User: The target is the sulfurtransferase TusA: MSMQVAKTLDLKGLSCPLPIVKTAQAIKELASGQLIEALATDPGSVADFNAWCRSTGNELVEQTEQDGVFRFVIRKK
The starting nanobody, numbered sequentially along its chain, is: EVQLAESGGGLVEPGGSLRLSCAASGRVSSVFSVGWGRQAPGKQRELVATILFYGRIHYVDSVKGRFTISRDNAKNTVYLQMNSLKPEDTAVYYCNAFTFDPEDDLRESWGQGTQVTVSS

The two are predicted to dock like this:
């Protein structure tokens, strides 16, 4: 079975700290174990999502980049 | 929640410097990010400098190399050192914080603002 995300956030065009702040707000709506997908264009988001996941216990399951868009898939702890 | 109080604004000539201070009180341990925004006359408020709780710092391009944000954790105070000021920097500067409360609710807080005027 492919992974199914519960919610996808379009954060393209947003700058620090908005991509991570909006993701942190949205993930509260999810149940433990569910996935949220975030699409961002700010290169600083790579460090932000990694650090945020490490400090909160949420799992960064996927991180990819295509055509200047960074894609993060995060599992709520 | 967190309370924010700014100081340090004033009138300065182009090329001059100012240092803004933002004292934070209340539930400061819940701070996710703290920083500075500004609102020029007739413009929307914009964030210009931010420190994340894990230490990452971000500046908008228009202030890079001229503004420096820093934090004194012992005093729960955030500073904005503004050098090489231009008339375009004229604005009300606001301290900003994003915090998470015990229920993991995200909250945004702004201070009262301090006027910075750069004029000959």
């Amino acid at each position: 079975m492919s992974m199914q995300v519960a919610k996808t956030l379009d954060l393209k065009g947003l700058s620090c700290p908005l991509p991570i702040v909006k993701t942190a707000q949205a993930i509260k709506e999810l149940a433990s174990g569910q996935l949220i997908e975030a699409l961002a264009t700010d290169p600083g988001s790579v460090a932000d999502f990694n650090a945020w996941c490490r400090s909160t216990g949420n799992e960064l399951v996927e991180q990819t980049e295509q055509d200047g868009v960074f894609r993060f898939v995060i599992r709520k702890k | 929640e967190v309370q924010l109080a700014e100081s340090g604004g004033g009138l300065v000539e182009p090329g001059g410097s100012l240092r803004l201070s933002c004292a934070a009180s209340g539930r400061v341990s819940s701070v996710f990010s703290v920083g500075w925004g500004r609102q020029a006359p007739g413009k929307q408020r914009e964030l210009v400098a931010t420190i994340l709780f894990y230490g990452r710092i971000h500046y908008v391009d228009s202030v890079k190399g001229r503004f420096t944000i820093s934090r004194d954790n012992a005093k729960n105070t955030v500073y904005l050192q503004m050098n090489s000021l231009k008339p375009e920097d004229t604005a009300v500067y606001y301290c900003n914080a994003f915090t998470f409360d015990p229920e993991d609710d995200l909250r945004e807080s702004w201070g009262q603002g301090t006027q910075v005027t750069v004029s000959s």

Reply: All structures and outcomes here are model predictions, and none has been checked by experiment.

User: The first candidate is Phe32→His in the binder's CDR1, where the phenylalanine rests against the target's Ile20, Val21 and Trp52. What happens?

Reply: The substitution is predicted to be helpful, and this candidate becomes the incumbent. His32 keeps only the Ile20 contact, but the binder's Ser33 and Leu52 now reach the target's Pro17, and its Thr50 reaches Cys16. The smaller ring may let these neighbors settle against that target loop.

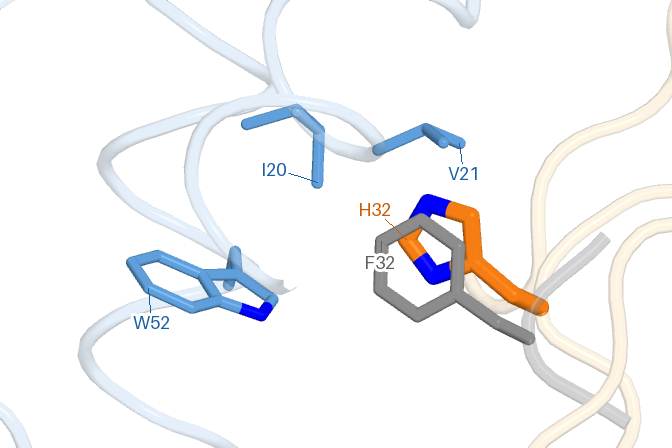
Phe32→His beside the target's Ile20, Val21 and Trp52, with the old side chain gray, the new one orange and target residues blue. In every panel, a dashed line is a polar contact in that particular model; the text goes by what most predictions agree on, which may be fewer bonds.

User: In CDR3, Phe100 touches the target's Ala24. How does Phe100→Ile fare?

Reply: It is predicted to be harmless but no improvement, so the incumbent stays. Ile100 lies along a target helix, meeting Val21, Ala24, Gln25 and Lys28. Elsewhere contacts are both gained and lost, with the binder's His32 leaving Ile20, for example, and the changes may simply cancel.

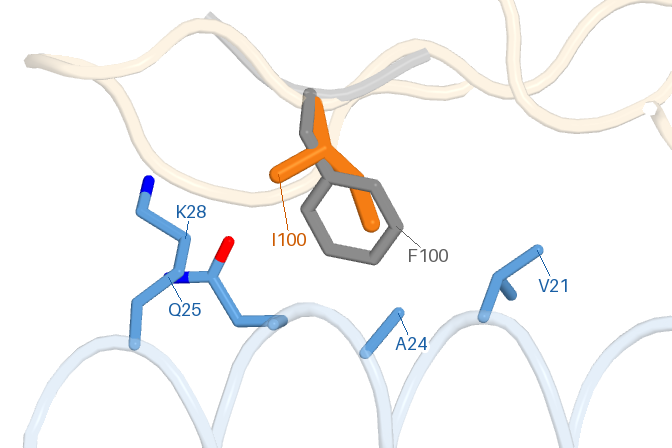
Phe100→Ile with the target's Val21, Ala24, Gln25 and Lys28, the old binder laid onto the new pose.

User: What about His58→Met? That CDR2 histidine sits against the target's Cys16.

Reply: This one is predicted to be harmful and is dropped. Met58 still touches Cys16, but the binder's His32, Phe53 and Tyr54 lose their respective contacts with Ile20, Ala51 and Ala47. Similar losses are tolerated in the previous candidate, so the contacts do not really explain the result.

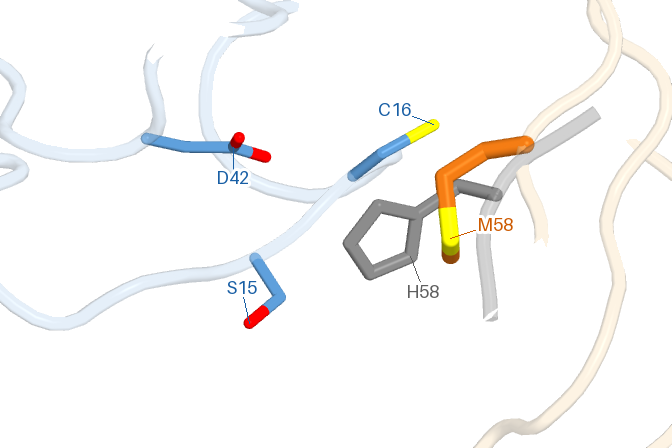
His58→Met near the target's Ser15, Cys16 and Asp42.

User: Tyr54, also in CDR2, lies against the target's Ala47, Asp48 and Ala51, and hydrogen-bonds to Asp48's side chain and backbone. What does Tyr54→Arg do?

Reply: It is predicted to be very harmful, and the incumbent keeps its tyrosine. The pose shifts, and Arg54 only grazes the target's Ser55. Although arginine could in principle pair with Asp48, it forms no such salt bridge here. A flat ring probably suits the alanine-rich helix surface better than a flexible, charged chain.

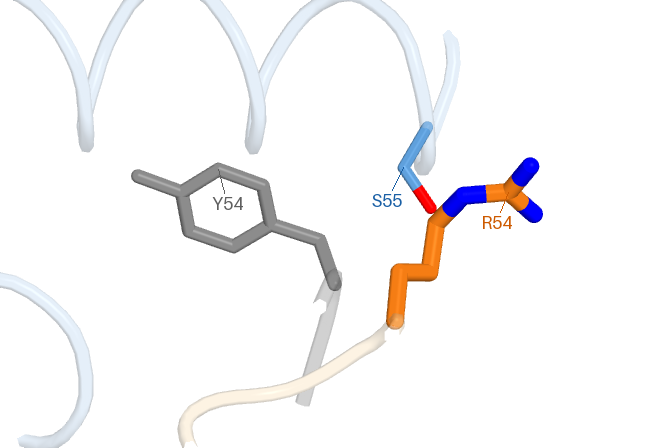
Tyr54→Arg near the target's Ser55, the old binder laid onto the new pose.

User: Next door, the binder's Phe53 contacts the target's Ala51 and Trp52. And Phe53→Leu?

Reply: That too is predicted to be very harmful, so it is discarded. Leu53 finds no stable contact, and the binder's Tyr54 loses both Ala47 and its hydrogen bond to the Asp48 backbone. Hydrophobicity alone seems insufficient: the ring's reach may be needed to meet the target and steady its neighbor.

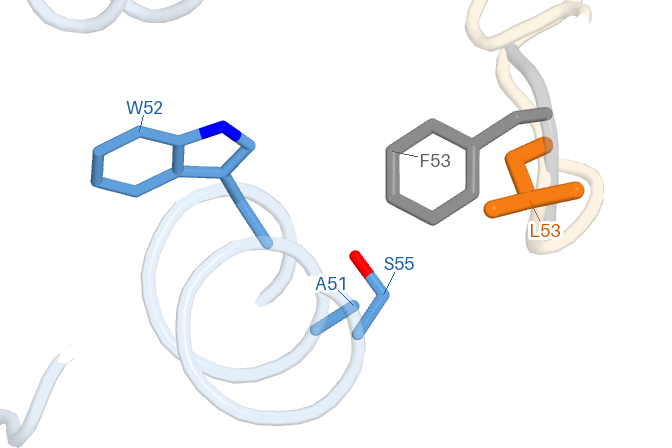
Phe53→Leu with the target's Ala51, Trp52 and Ser55.

User: Back in CDR3, Leu106 leans on the target's Val21 and Gln25. What comes of Leu106→Val?

Reply: Valine is predicted to be helpful here and joins His32 in the incumbent. It keeps Gln25 and trades Val21 for Ala24. The binder also gains contacts from Leu52 to Asp48, Phe53 to Ser55 and Phe100 to Ile20. A shorter side chain plausibly lets both CDR2 and CDR3 fit more snugly against the target's helices.

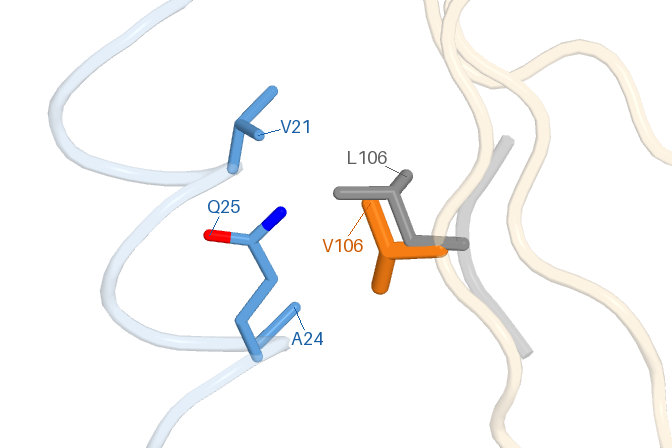
Leu106→Val with the target's Val21, Ala24 and Gln25.

User: Now Phe100→Ile and Asp104→Tyr come together in CDR3. In the incumbent, Phe100 touches the target's Ile20, Val21, Ala24 and Trp52, while Asp104 touches Lys28. What is the result?

Reply: The pair is predicted to be helpful, and both substitutions are carried forward. Ile100 retains only Ala24, while Tyr104 spreads across the target's Ala24, Ile27, Lys28, Trp52 and Lys76 and hydrogen-bonds to Asn58. An aromatic ring with a polar tip suits that mix of hydrophobic and polar groups. Isoleucine alone made no difference earlier, which points toward the tyrosine, but that was before Val106, and the smaller residue at 100 may be making room. The credit cannot be firmly divided.

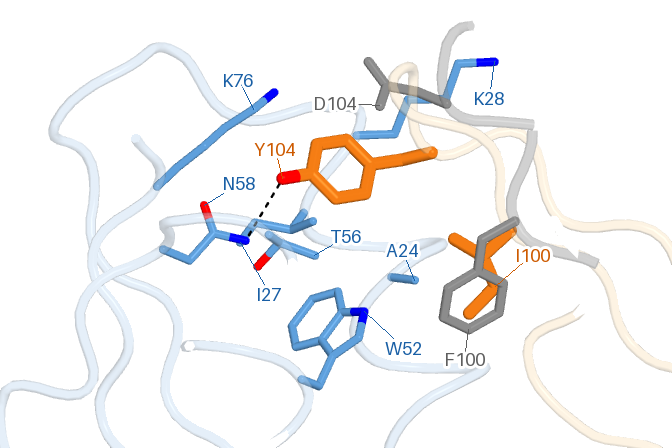
Asp104→Tyr and Phe100→Ile with the target's Ala24, Ile27, Lys28, Trp52, Asn58 and Lys76.

User: The binder's Arg56, in CDR2, touches the target's Gly44 and forms a salt bridge with Asp48. How about Arg56→Asn?

Reply: The change is predicted to be very harmful, so arginine stays. Asn56 hydrogen-bonds to Asp48, as does the binder's His58 now, but the salt bridge is gone. The binder's Leu52 also leaves Pro17, and its Phe53 leaves Ala51 and Trp52. Neutral hydrogen bonds apparently cannot replace a long, positive side chain that may anchor the whole loop.

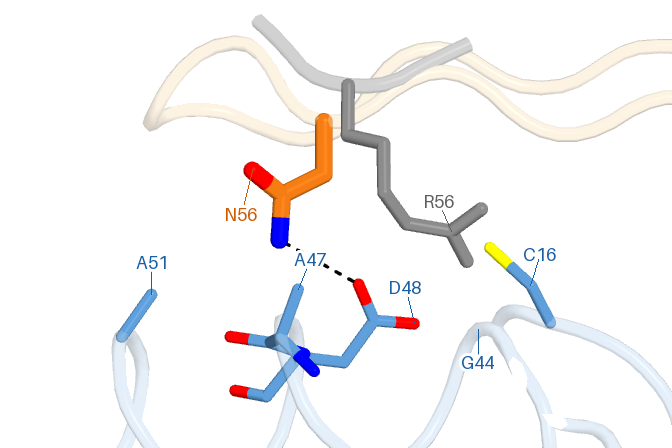
Arg56→Asn with the target's Cys16, Gly44, Ala47, Asp48 and Ala51.

User: Another candidate combines Leu52→Lys in CDR2 with Ile100→Lys in CDR3. The leucine contacts the target's Cys16, Pro17 and Asp48, and the isoleucine contacts Ala24. What do the predictions say?

Reply: Together they are predicted to be very harmful, and neither is kept. The complex has no reliable predicted arrangement, so there are no new contacts to describe. Placing charges against largely nonpolar surface is a likely cause, though either lysine, or both, could be responsible.

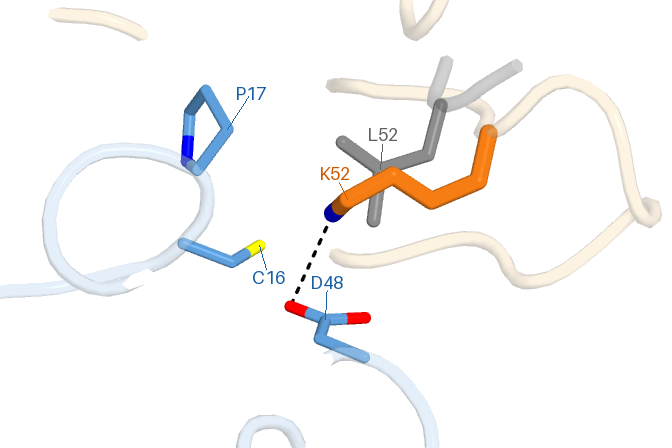
Leu52→Lys with the target's Cys16, Pro17 and Asp48.

User: Tyr54→Arg comes up again on the current incumbent. Here the tyrosine rests on the target's Ala47, Asp48 and Ala51, hydrogen-bonding to the backbone of the first two and to Asp48's side chain. How does it go?

Reply: It is again predicted to be harmful, though less severely, and is rejected. Arg54 touches only Ala51, and the tyrosine's hydrogen bonds disappear. The binder's Arg56 gains some packing against Asp48, evidently too little to compensate. Both backgrounds suggest that this site prefers a ring with a hydroxyl to a second positive charge.

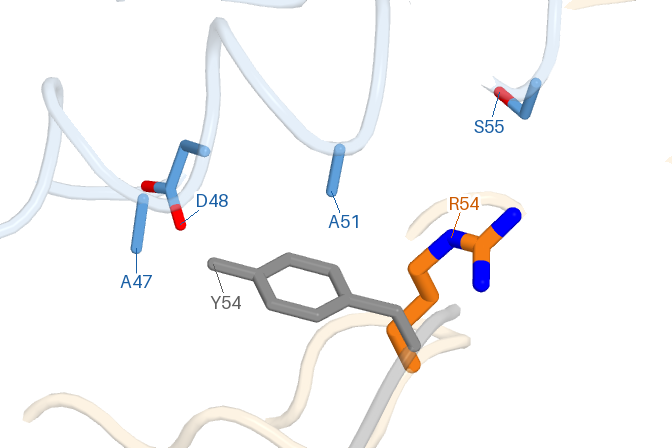
Tyr54→Arg with the target's Ala47, Asp48, Ala51 and Ser55.

User: Val34 in CDR1 makes no consistent contact with the target. What about Val34→Ile?

Reply: The prediction is neutral, leaving the incumbent as it is. Ile34 also stays off the target, and the binder's Thr50 loses its contact with Pro17 at no evident cost. An extra carbon away from the interface probably has little to offer.

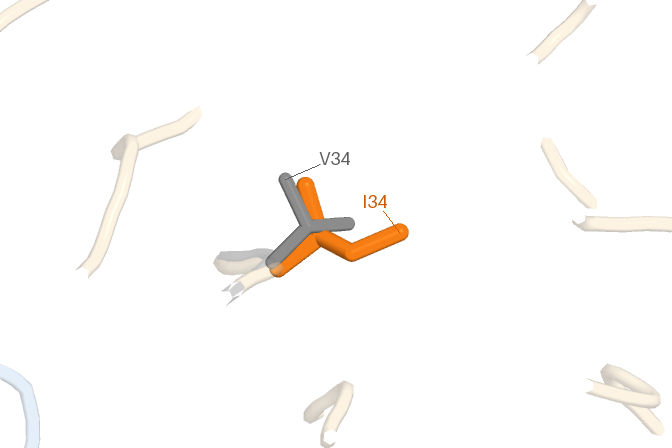
Val34→Ile, with no target residue close enough to be drawn.

User: Phe98 in CDR3 covers the target's Pro17 and Val21. What follows from Phe98→Tyr?

Reply: Tyrosine is predicted to be harmless, without any advantage, so phenylalanine remains. Tyr98 preserves both contacts and adds the target's Leu18. The shared ring presumably does the work on this hydrophobic patch, since the hydroxyl finds no hydrogen-bond partner on the target.

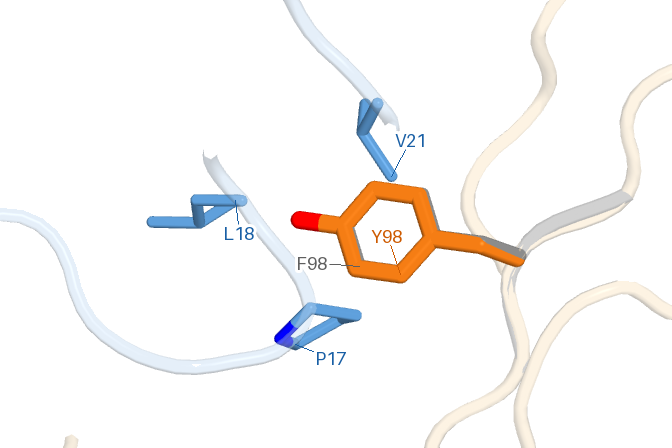
Phe98→Tyr with the target's Pro17, Leu18 and Val21.

User: The binder's Asp105, in CDR3, forms a salt bridge with the target's Lys28. How does Asp105→Asn compare?

Reply: No real change is predicted, and the incumbent stands. Asn105 hydrogen-bonds to the same lysine. Unlike at the binder's position 56, a neutral polar partner seems sufficient, perhaps because this pairing is more exposed to water, which weakens the attraction between charges.

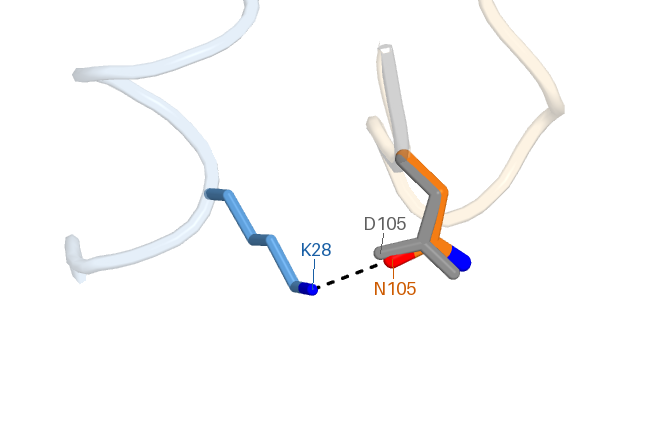
Asp105→Asn with the target's Lys28.

User: Nearby, the binder's Glu103 only brushes the target's Lys28. And Glu103→Trp?

Reply: The swap is predicted to be harmless, but it gains nothing and is not adopted. Trp103 likewise scarcely meets Lys28. This position probably faces mostly solvent, leaving even a large ring with no surface to cover.

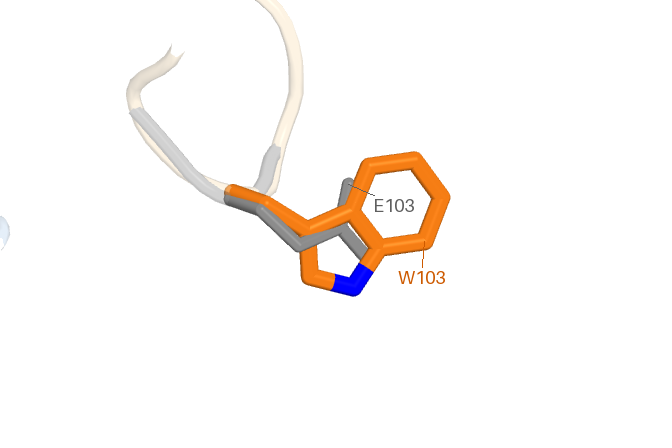
Glu103→Trp, with no target residue near enough to be shown.

User: Val106 in CDR3 sits against the target's Ala24 and Gln25. What is the effect of Val106→Gln?

Reply: Glutamine is predicted to be very harmful, so valine is retained. Gln106 has no lasting target contact, and the binder's Tyr104 comes away from Ala24, Ile27 and Lys28. A new backbone hydrogen bond from the binder's Asp101 to Lys28 does not make up for that. Taken with the leucine result, this suggests that a compact hydrophobic residue here holds CDR3 where the tyrosine can reach its site.

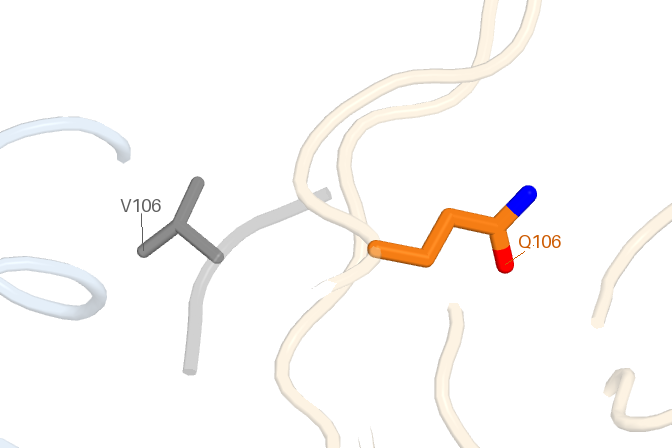
Val106→Gln, the old binder laid onto the new pose, with no target residue close enough to be drawn.

User: Thr50 in CDR2 touches the target's Cys16 and Pro17. What happens with Thr50→Val?

Reply: This candidate is predicted to be on a par with the incumbent, which stays. Val50 makes the same contacts. The two side chains are nearly identical in shape, so fit probably matters more here than the hydroxyl.

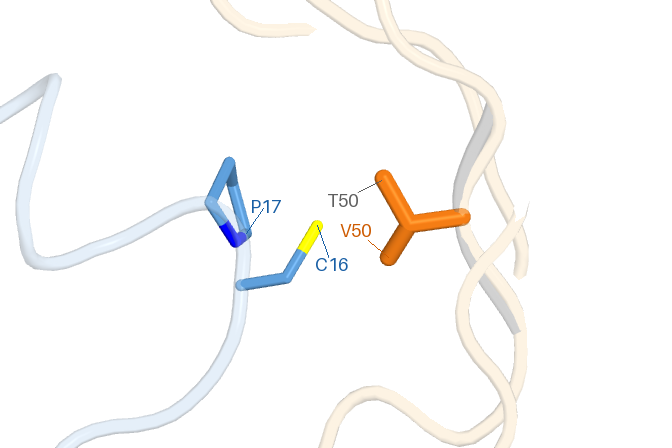
Thr50→Val with the target's Cys16 and Pro17.

User: What about Glu103→Asp, at the CDR3 position that just skims the target's Lys28?

Reply: It is predicted to make no difference and is not kept. Asp103 remains at the fringe of Lys28. The binder's Asp105 loses its salt bridge to that lysine, further suggesting that this charge pair is dispensable.

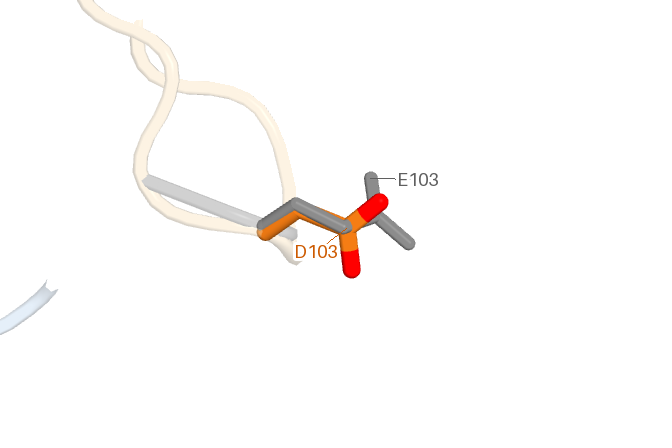
Glu103→Asp, with no target residue within drawing range.

User: Which design is best overall, and what does this target want from a binder?

Reply: The best carries Phe32→His, Phe100→Ile, Asp104→Tyr and Leu106→Val. It is predicted to be far better than the starting nanobody, with a confidently modelled interface. Its sequence is: EVQLAESGGGLVEPGGSLRLSCAASGRVSSVHSVGWGRQAPGKQRELVATILFYGRIHYVDSVKGRFTISRDNAKNTVYLQMNSLKPEDTAVYYCNAFTIDPEYDVRESWGQGTQVTVSS

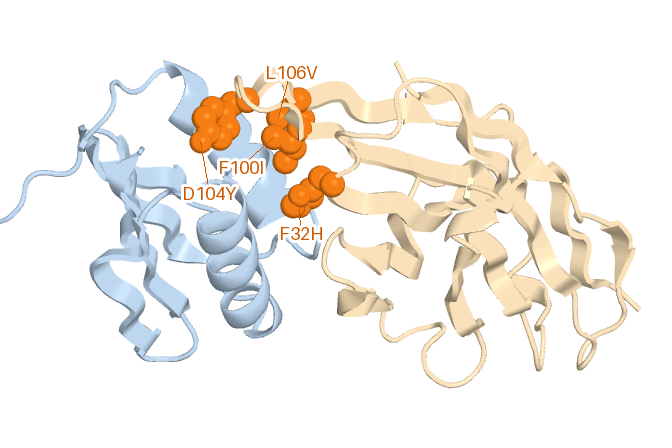
The whole final complex, with the target pale blue, the binder pale orange and the side chains that differ from the start as orange spheres.

The predictions favor a binder that grips two target helices and the Cys16–Pro17 loop. Against the helix bearing the target's Asp48, CDR2 does best with an aromatic ring at 53, a hydrogen-bonding tyrosine at 54 and a long, positive arginine at 56. Against the other helix, CDR3 does best with a small hydrophobic valine at 106 and, alongside Ile100, a tyrosine at 104 reaching toward the target's Trp52 and Asn58.

Around the target's Cys16, Pro17, Ile20 and Val21, the predictions favor histidine over phenylalanine at binder position 32 and over methionine at 58, and they accept either aromatic ring tried at 98 and threonine or valine at 50. Binder positions 34, 103 and 105 tolerate the changes tried but gain nothing from them.

The predictions argue against leucine at binder position 53, arginine at 54, asparagine at 56, glutamine at 106, and lysines at 52 and 100 together.